Client: The target is a DUF7352 domain-containing protein from Listeria.

Target sequence: MNLKIYKYPLAIKDSQVITLPAESTVLSIKNQHEVPVLYAAVNTACEIEGYVNIECRGTGQMLNGKEVTEITETLLFKNGNLVLHFFAQKFPQVVRPQIKNFEEENE

Starting minibinder: NKGFSIEKAVEKIVKELRKALEKDPENPAKNMKKALKKLLRTMKKNGVSEEEMLKGALKLQIALLQEFGAGNEEMTDAIREVFQ

Consultant: All structures and binding effects here are computed predictions, untested by experiment.

Client: What do Lys59Glu and Ile62Tyr do in the binder's third helix?

Consultant: Predicted affinity is far lower. Lys59 hydrogen-bonds to target Ser15 and Asn53 and forms a salt bridge with target Glu55; glutamate loses these and brings like charges together. Tyr62 keeps target Phe91 and adds Pro92, but loses isoleucine's packing against Val17 and Asn53. Either mutation could be responsible.

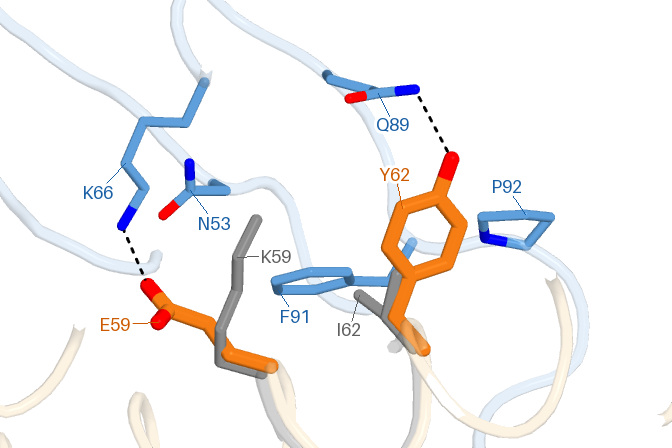
Ile62Tyr and Lys59Glu near target Asn53, Phe91 and Pro92, with the old binder overlaid on the new pose, old side chains gray, new ones orange and target residues blue. Dashes in these pictures mark polar contacts in a single prediction; only those that persist from model to model count as bonds in the text.

Client: What about Lys44Gln and Ala57Gly?

Consultant: The predicted effect is neutral. Gln44, in helix 2, only grazes target Glu103. Glycine removes the methyl group resting on target Pro97, apparently at little cost.

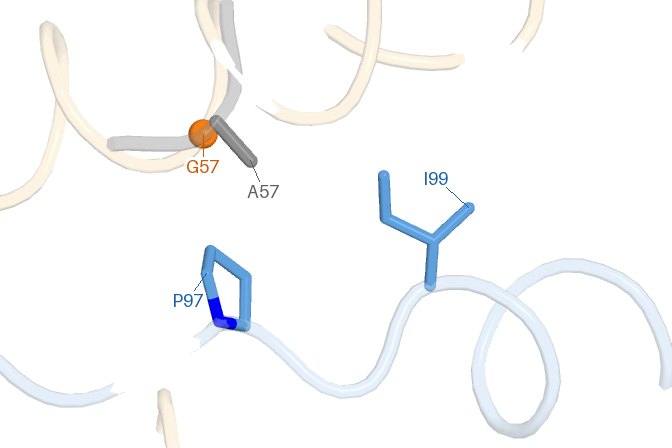
Ala57Gly beside target Pro97 and Ile99.

Client: And Glu7Asp with Leu54Val?

Consultant: This variant comes out level in the prediction. Either acid at position 7, in helix 1, scarcely reaches target Ser15. Valine trades leucine's contacts with target Arg96 and Pro97 for Ile99, perhaps an even exchange.

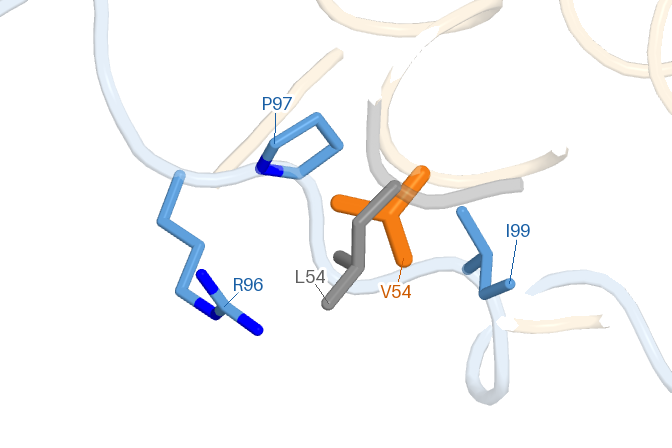
Leu54Val among target Arg96, Pro97 and Ile99.

Client: How do Glu50Asp and Leu58Asn fare?

Consultant: They come out far behind in the prediction, with no reliable placement on the target. Both sit in helix 3. Position 50 stays acidic, so the likelier cause is putting a polar amide where leucine nestles against target Tyr51 and Pro97.

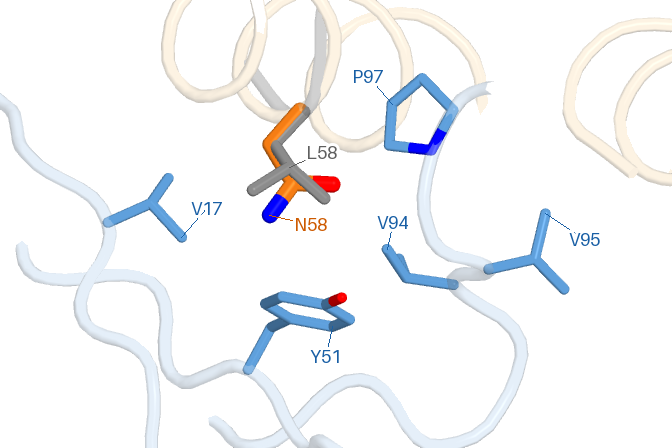
Leu58Asn overlaid on the earlier pose, near target Val17, Tyr51 and Pro97.

Client: What happens with Arg80Gln and Val82Ala in helix 4?

Consultant: The predicted effect is positive, and this variant replaces the start as the working design. Gln80 keeps arginine's contact with target Val95 and adds a hydrogen bond to the backbone of target Gln93. Position 82 makes no consistent contact, which points toward glutamine without isolating it.

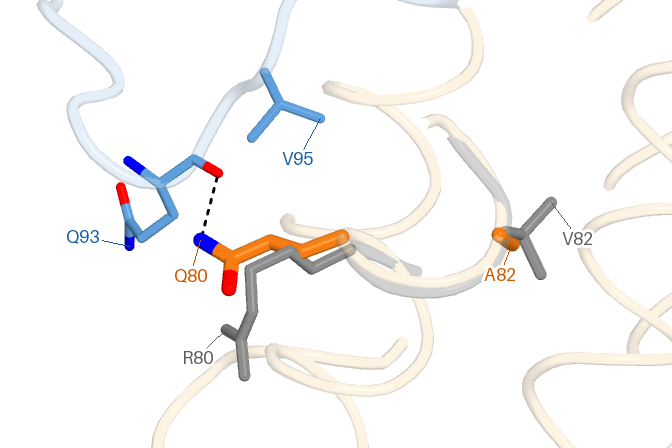
Arg80Gln and Val82Ala with target Gln93 and Val95.

Client: Suppose we add Lys33Arg and Leu65Val.

Consultant: Predicted affinity is higher, so both are kept. In helix 2, Arg33 forms a salt bridge with target Glu105, which lysine hardly reaches. In helix 3, the compact Val65 lies against target Phe91 as well as Gln93. Either gain could matter.

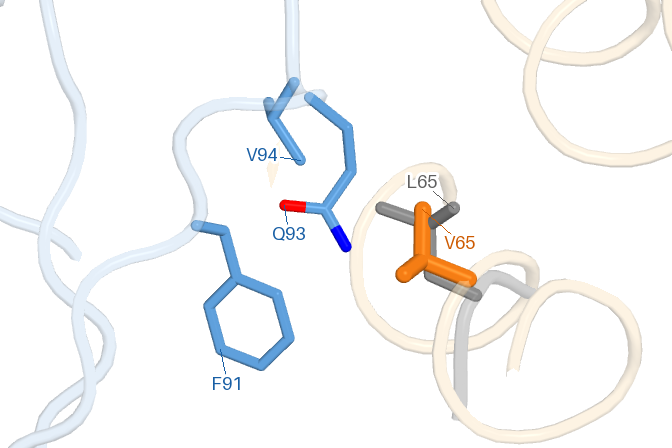
Leu65Val beside target Phe91, Gln93 and Val94.

Client: What about Lys59Arg with Gln61Arg?

Consultant: The predicted effect is strongly negative, leaving no dependable bound arrangement. In the working design, Lys59 hydrogen-bonds to target Ser15 and Asn53, while Gln61 rests on target Val94 and bonds to the backbone of Val95. Bulkier arginine may not fit one or both sites.

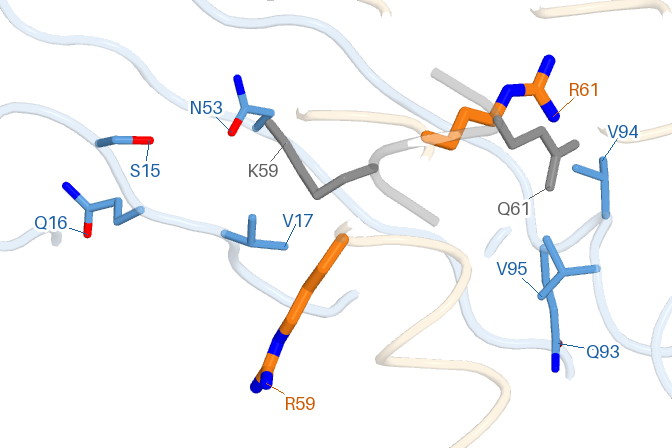
Lys59Arg and Gln61Arg with target Ser15, Asn53, Val94 and Val95.

Client: And Leu36Tyr with Lys55Gln?

Consultant: This pair comes out ahead in the prediction and joins the working design. Where leucine only brushes target Gln98, Tyr36 hydrogen-bonds to its backbone and also meets target Phe102. Binder position 55, previously without a stable contact, now rests against target Val17 and bonds to its backbone. These gains seem to outweigh the lost salt bridges from binder Arg33 and Lys37 to target Glu105.

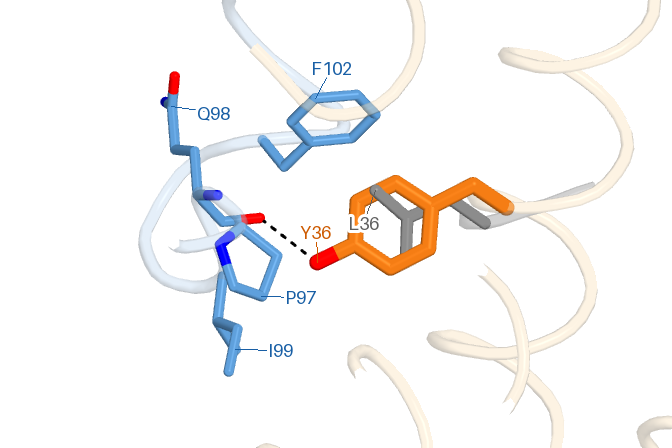
Leu36Tyr near target Gln98, Ile99 and Phe102.

Client: How do Arg33Met and Ile62Arg compare?

Consultant: Predicted affinity is much lower, and the binder's placement becomes uncertain. Ile62 sits against target Val17, Asn53 and Phe91, a largely hydrophobic patch where burying a charge is probably costly. Replacing Arg33, which contacts target Phe102 and Asn106, may contribute.

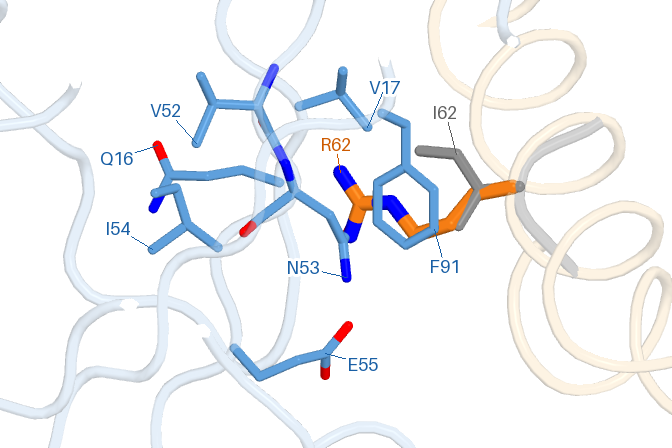
Ile62Arg overlaid on the earlier pose, near target Val17, Asn53 and Phe91.

Client: What do Arg33Asp and Tyr36Asp do?

Consultant: They fall far behind in the prediction. Neither aspartate holds a contact, so these positions lose target Phe102, Asn106 and the Gln98 backbone bond. Short acids probably suit this aromatic, glutamate-rich stretch of the target poorly.

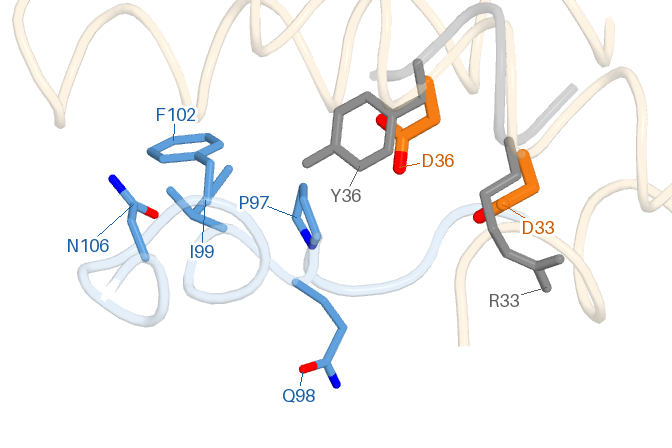
Tyr36Asp and Arg33Asp with target Gln98, Phe102 and Asn106.

Client: And Glu7Thr with Ala82Val?

Consultant: Predicted affinity is about the same, and the working design stands. Position 7 still skims target Ser15, and restoring Val82 removes only a marginal touch on target Phe102. Binder Arg33 and Tyr36 also lose their Phe102 contacts, without evident cost.

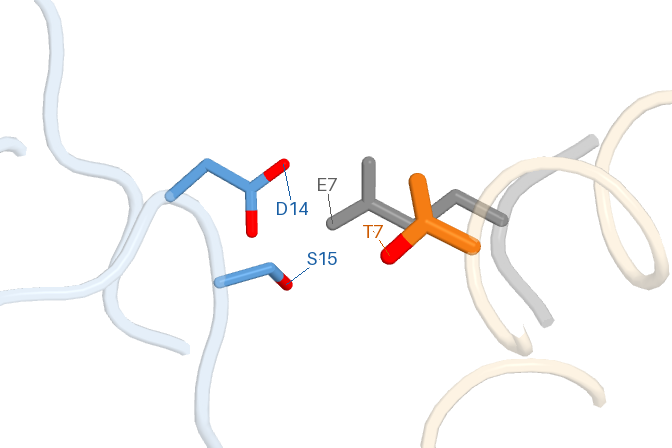
Glu7Thr near target Asp14 and Ser15.

Client: What about Leu40Val with Leu58Asn?

Consultant: The predicted effect is sharply negative, with no convincing docked structure. Valine shortens a side chain that meets target Phe102, and asparagine replaces the leucine against target Val17, Tyr51 and Pro97. Both variants containing Asn58 fare similarly, suggesting that this site needs a hydrophobic residue.

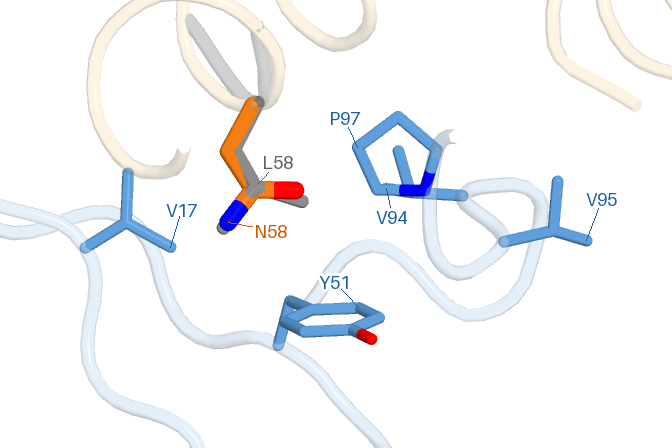
Leu58Asn superimposed on the earlier pose, beside target Val17, Tyr51 and Pro97.

Client: How do Glu7Tyr and Gln80Trp fare?

Consultant: Predicted affinity is lower. Tyr7 makes only glancing contact with target Arg57 and Asn64. Trp80 retains target Val95 but gives up the bond to the Gln93 backbone, a plausible reason for the decline.

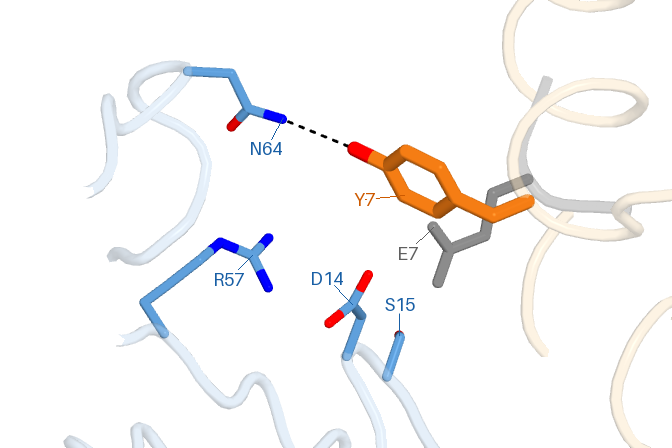
Glu7Tyr with target Ser15, Arg57 and Asn64.

Client: And Lys37Thr with Leu58Val?

Consultant: That variant comes out behind in the prediction. Thr37 hydrogen-bonds to target Glu105, but loses lysine's contacts along Phe102, Glu103 and Asn106, including a backbone bond. Val58 keeps leucine's partners, though perhaps less snugly. Shortening either side chain could explain the result.

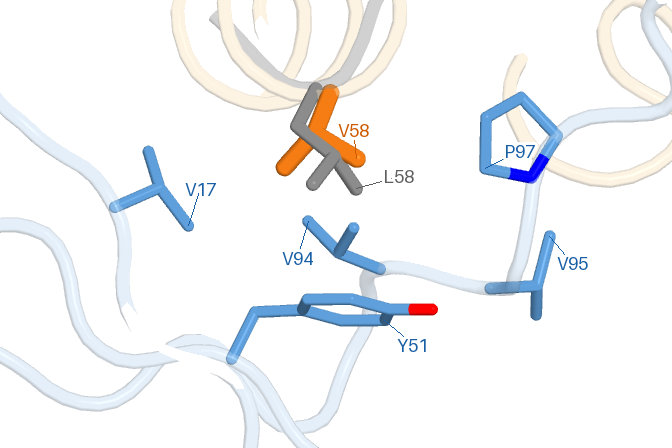
Leu58Val among target Val17, Tyr51 and Pro97.

Client: What happens with Arg41Phe and Gln84Met?

Consultant: The prediction hardly moves. Phe41 drops arginine's contact with target Glu103, which appears dispensable. At the binder's tip, either residue 84 only brushes the target around Gln98 and Phe102.

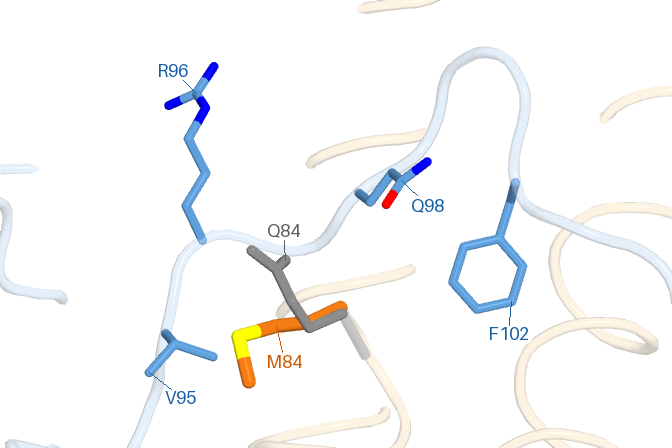
Gln84Met near target Val95, Gln98 and Phe102.

Client: What about Glu7Tyr with Tyr36Lys?

Consultant: The predicted effect is roughly neutral. Lys36 preserves the bond to the target's Gln98 backbone and exchanges Phe102 packing for a salt bridge with Glu105. Tyr7 remains peripheral, and its apparent harmlessness here points toward Trp80 as the earlier liability.

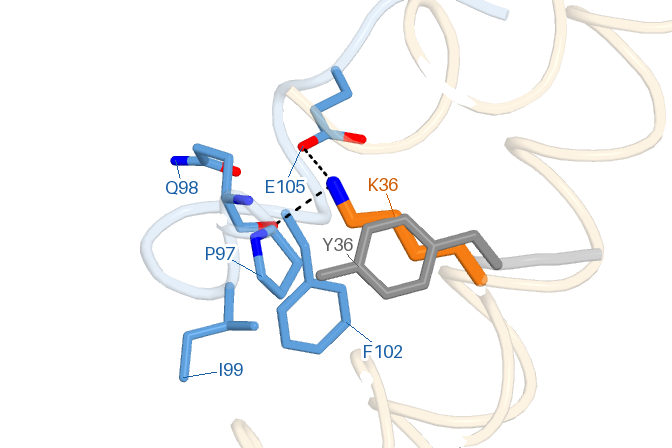
Tyr36Lys with target Gln98, Phe102 and Glu105.

Client: And Glu7Asn with Lys37Arg?

Consultant: Predicted affinity is essentially unchanged, so neither is adopted. Asn7 grazes target Asp14 and Ser15. Arg37 keeps target Phe102 and shifts its backbone bond from Asn106 to Glu105, suggesting that either long, basic side chain serves.

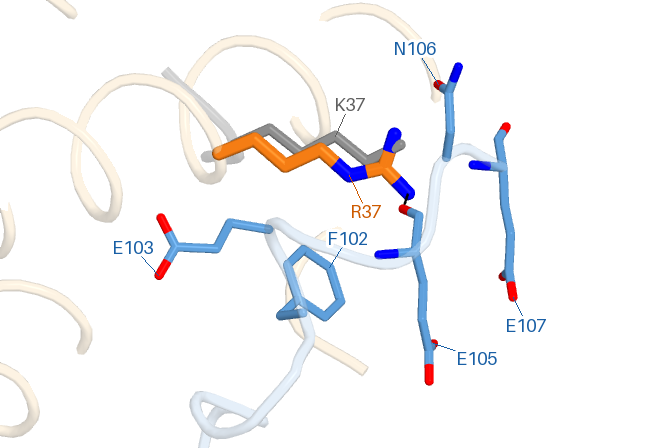
Lys37Arg beside target Phe102, Glu105 and Asn106.

Client: Which design is best overall?

Consultant: The working design, carrying Lys33Arg, Leu36Tyr, Lys55Gln, Leu65Val, Arg80Gln and Val82Ala. It comes out far ahead of the start in the prediction, with a confidently modeled interface.

Its sequence: NKGFSIEKAVEKIVKELRKALEKDPENPAKNMRKAYKKLLRTMKKNGVSEEEMLQGALKLQIALVQEFGAGNEEMTDAIQEAFQ

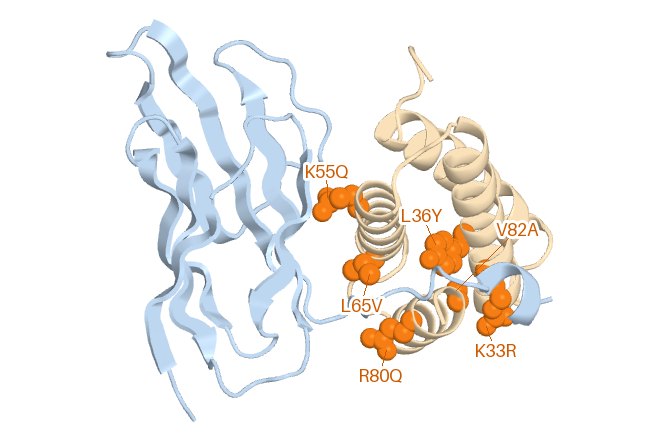
The final complex, with the target pale blue, the binder pale orange and side chains that differ from the start as orange spheres.

Client: So what does this target want from a binder?

Consultant: The predictions favor a hydrophobic center on helix 3, with Leu58, Ile62 and Val65 covering target Val17, Tyr51, Phe91 and Pro97. Around it, they favor hydrogen bonds to the target's backbone: binder Gln55 to Val17, Lys59 to Ser15, Gln61 to Val95, Gln80 to Gln93, and both Tyr36 and the main chain of Phe83 to Gln98. On helix 2, they favor long basic or aromatic side chains facing target Phe102 and its acidic neighbors: arginine at 33, tyrosine or lysine at 36, and lysine or arginine at 37.

Because the mutations come in pairs, individual lessons are inferences. With that caution, the predictions argue against asparagine at binder position 58, tyrosine or arginine at 62, acids at 33, 36 or 59, arginines at 59 and 61 together, tryptophan at 80, and shortening 37 and 58 together.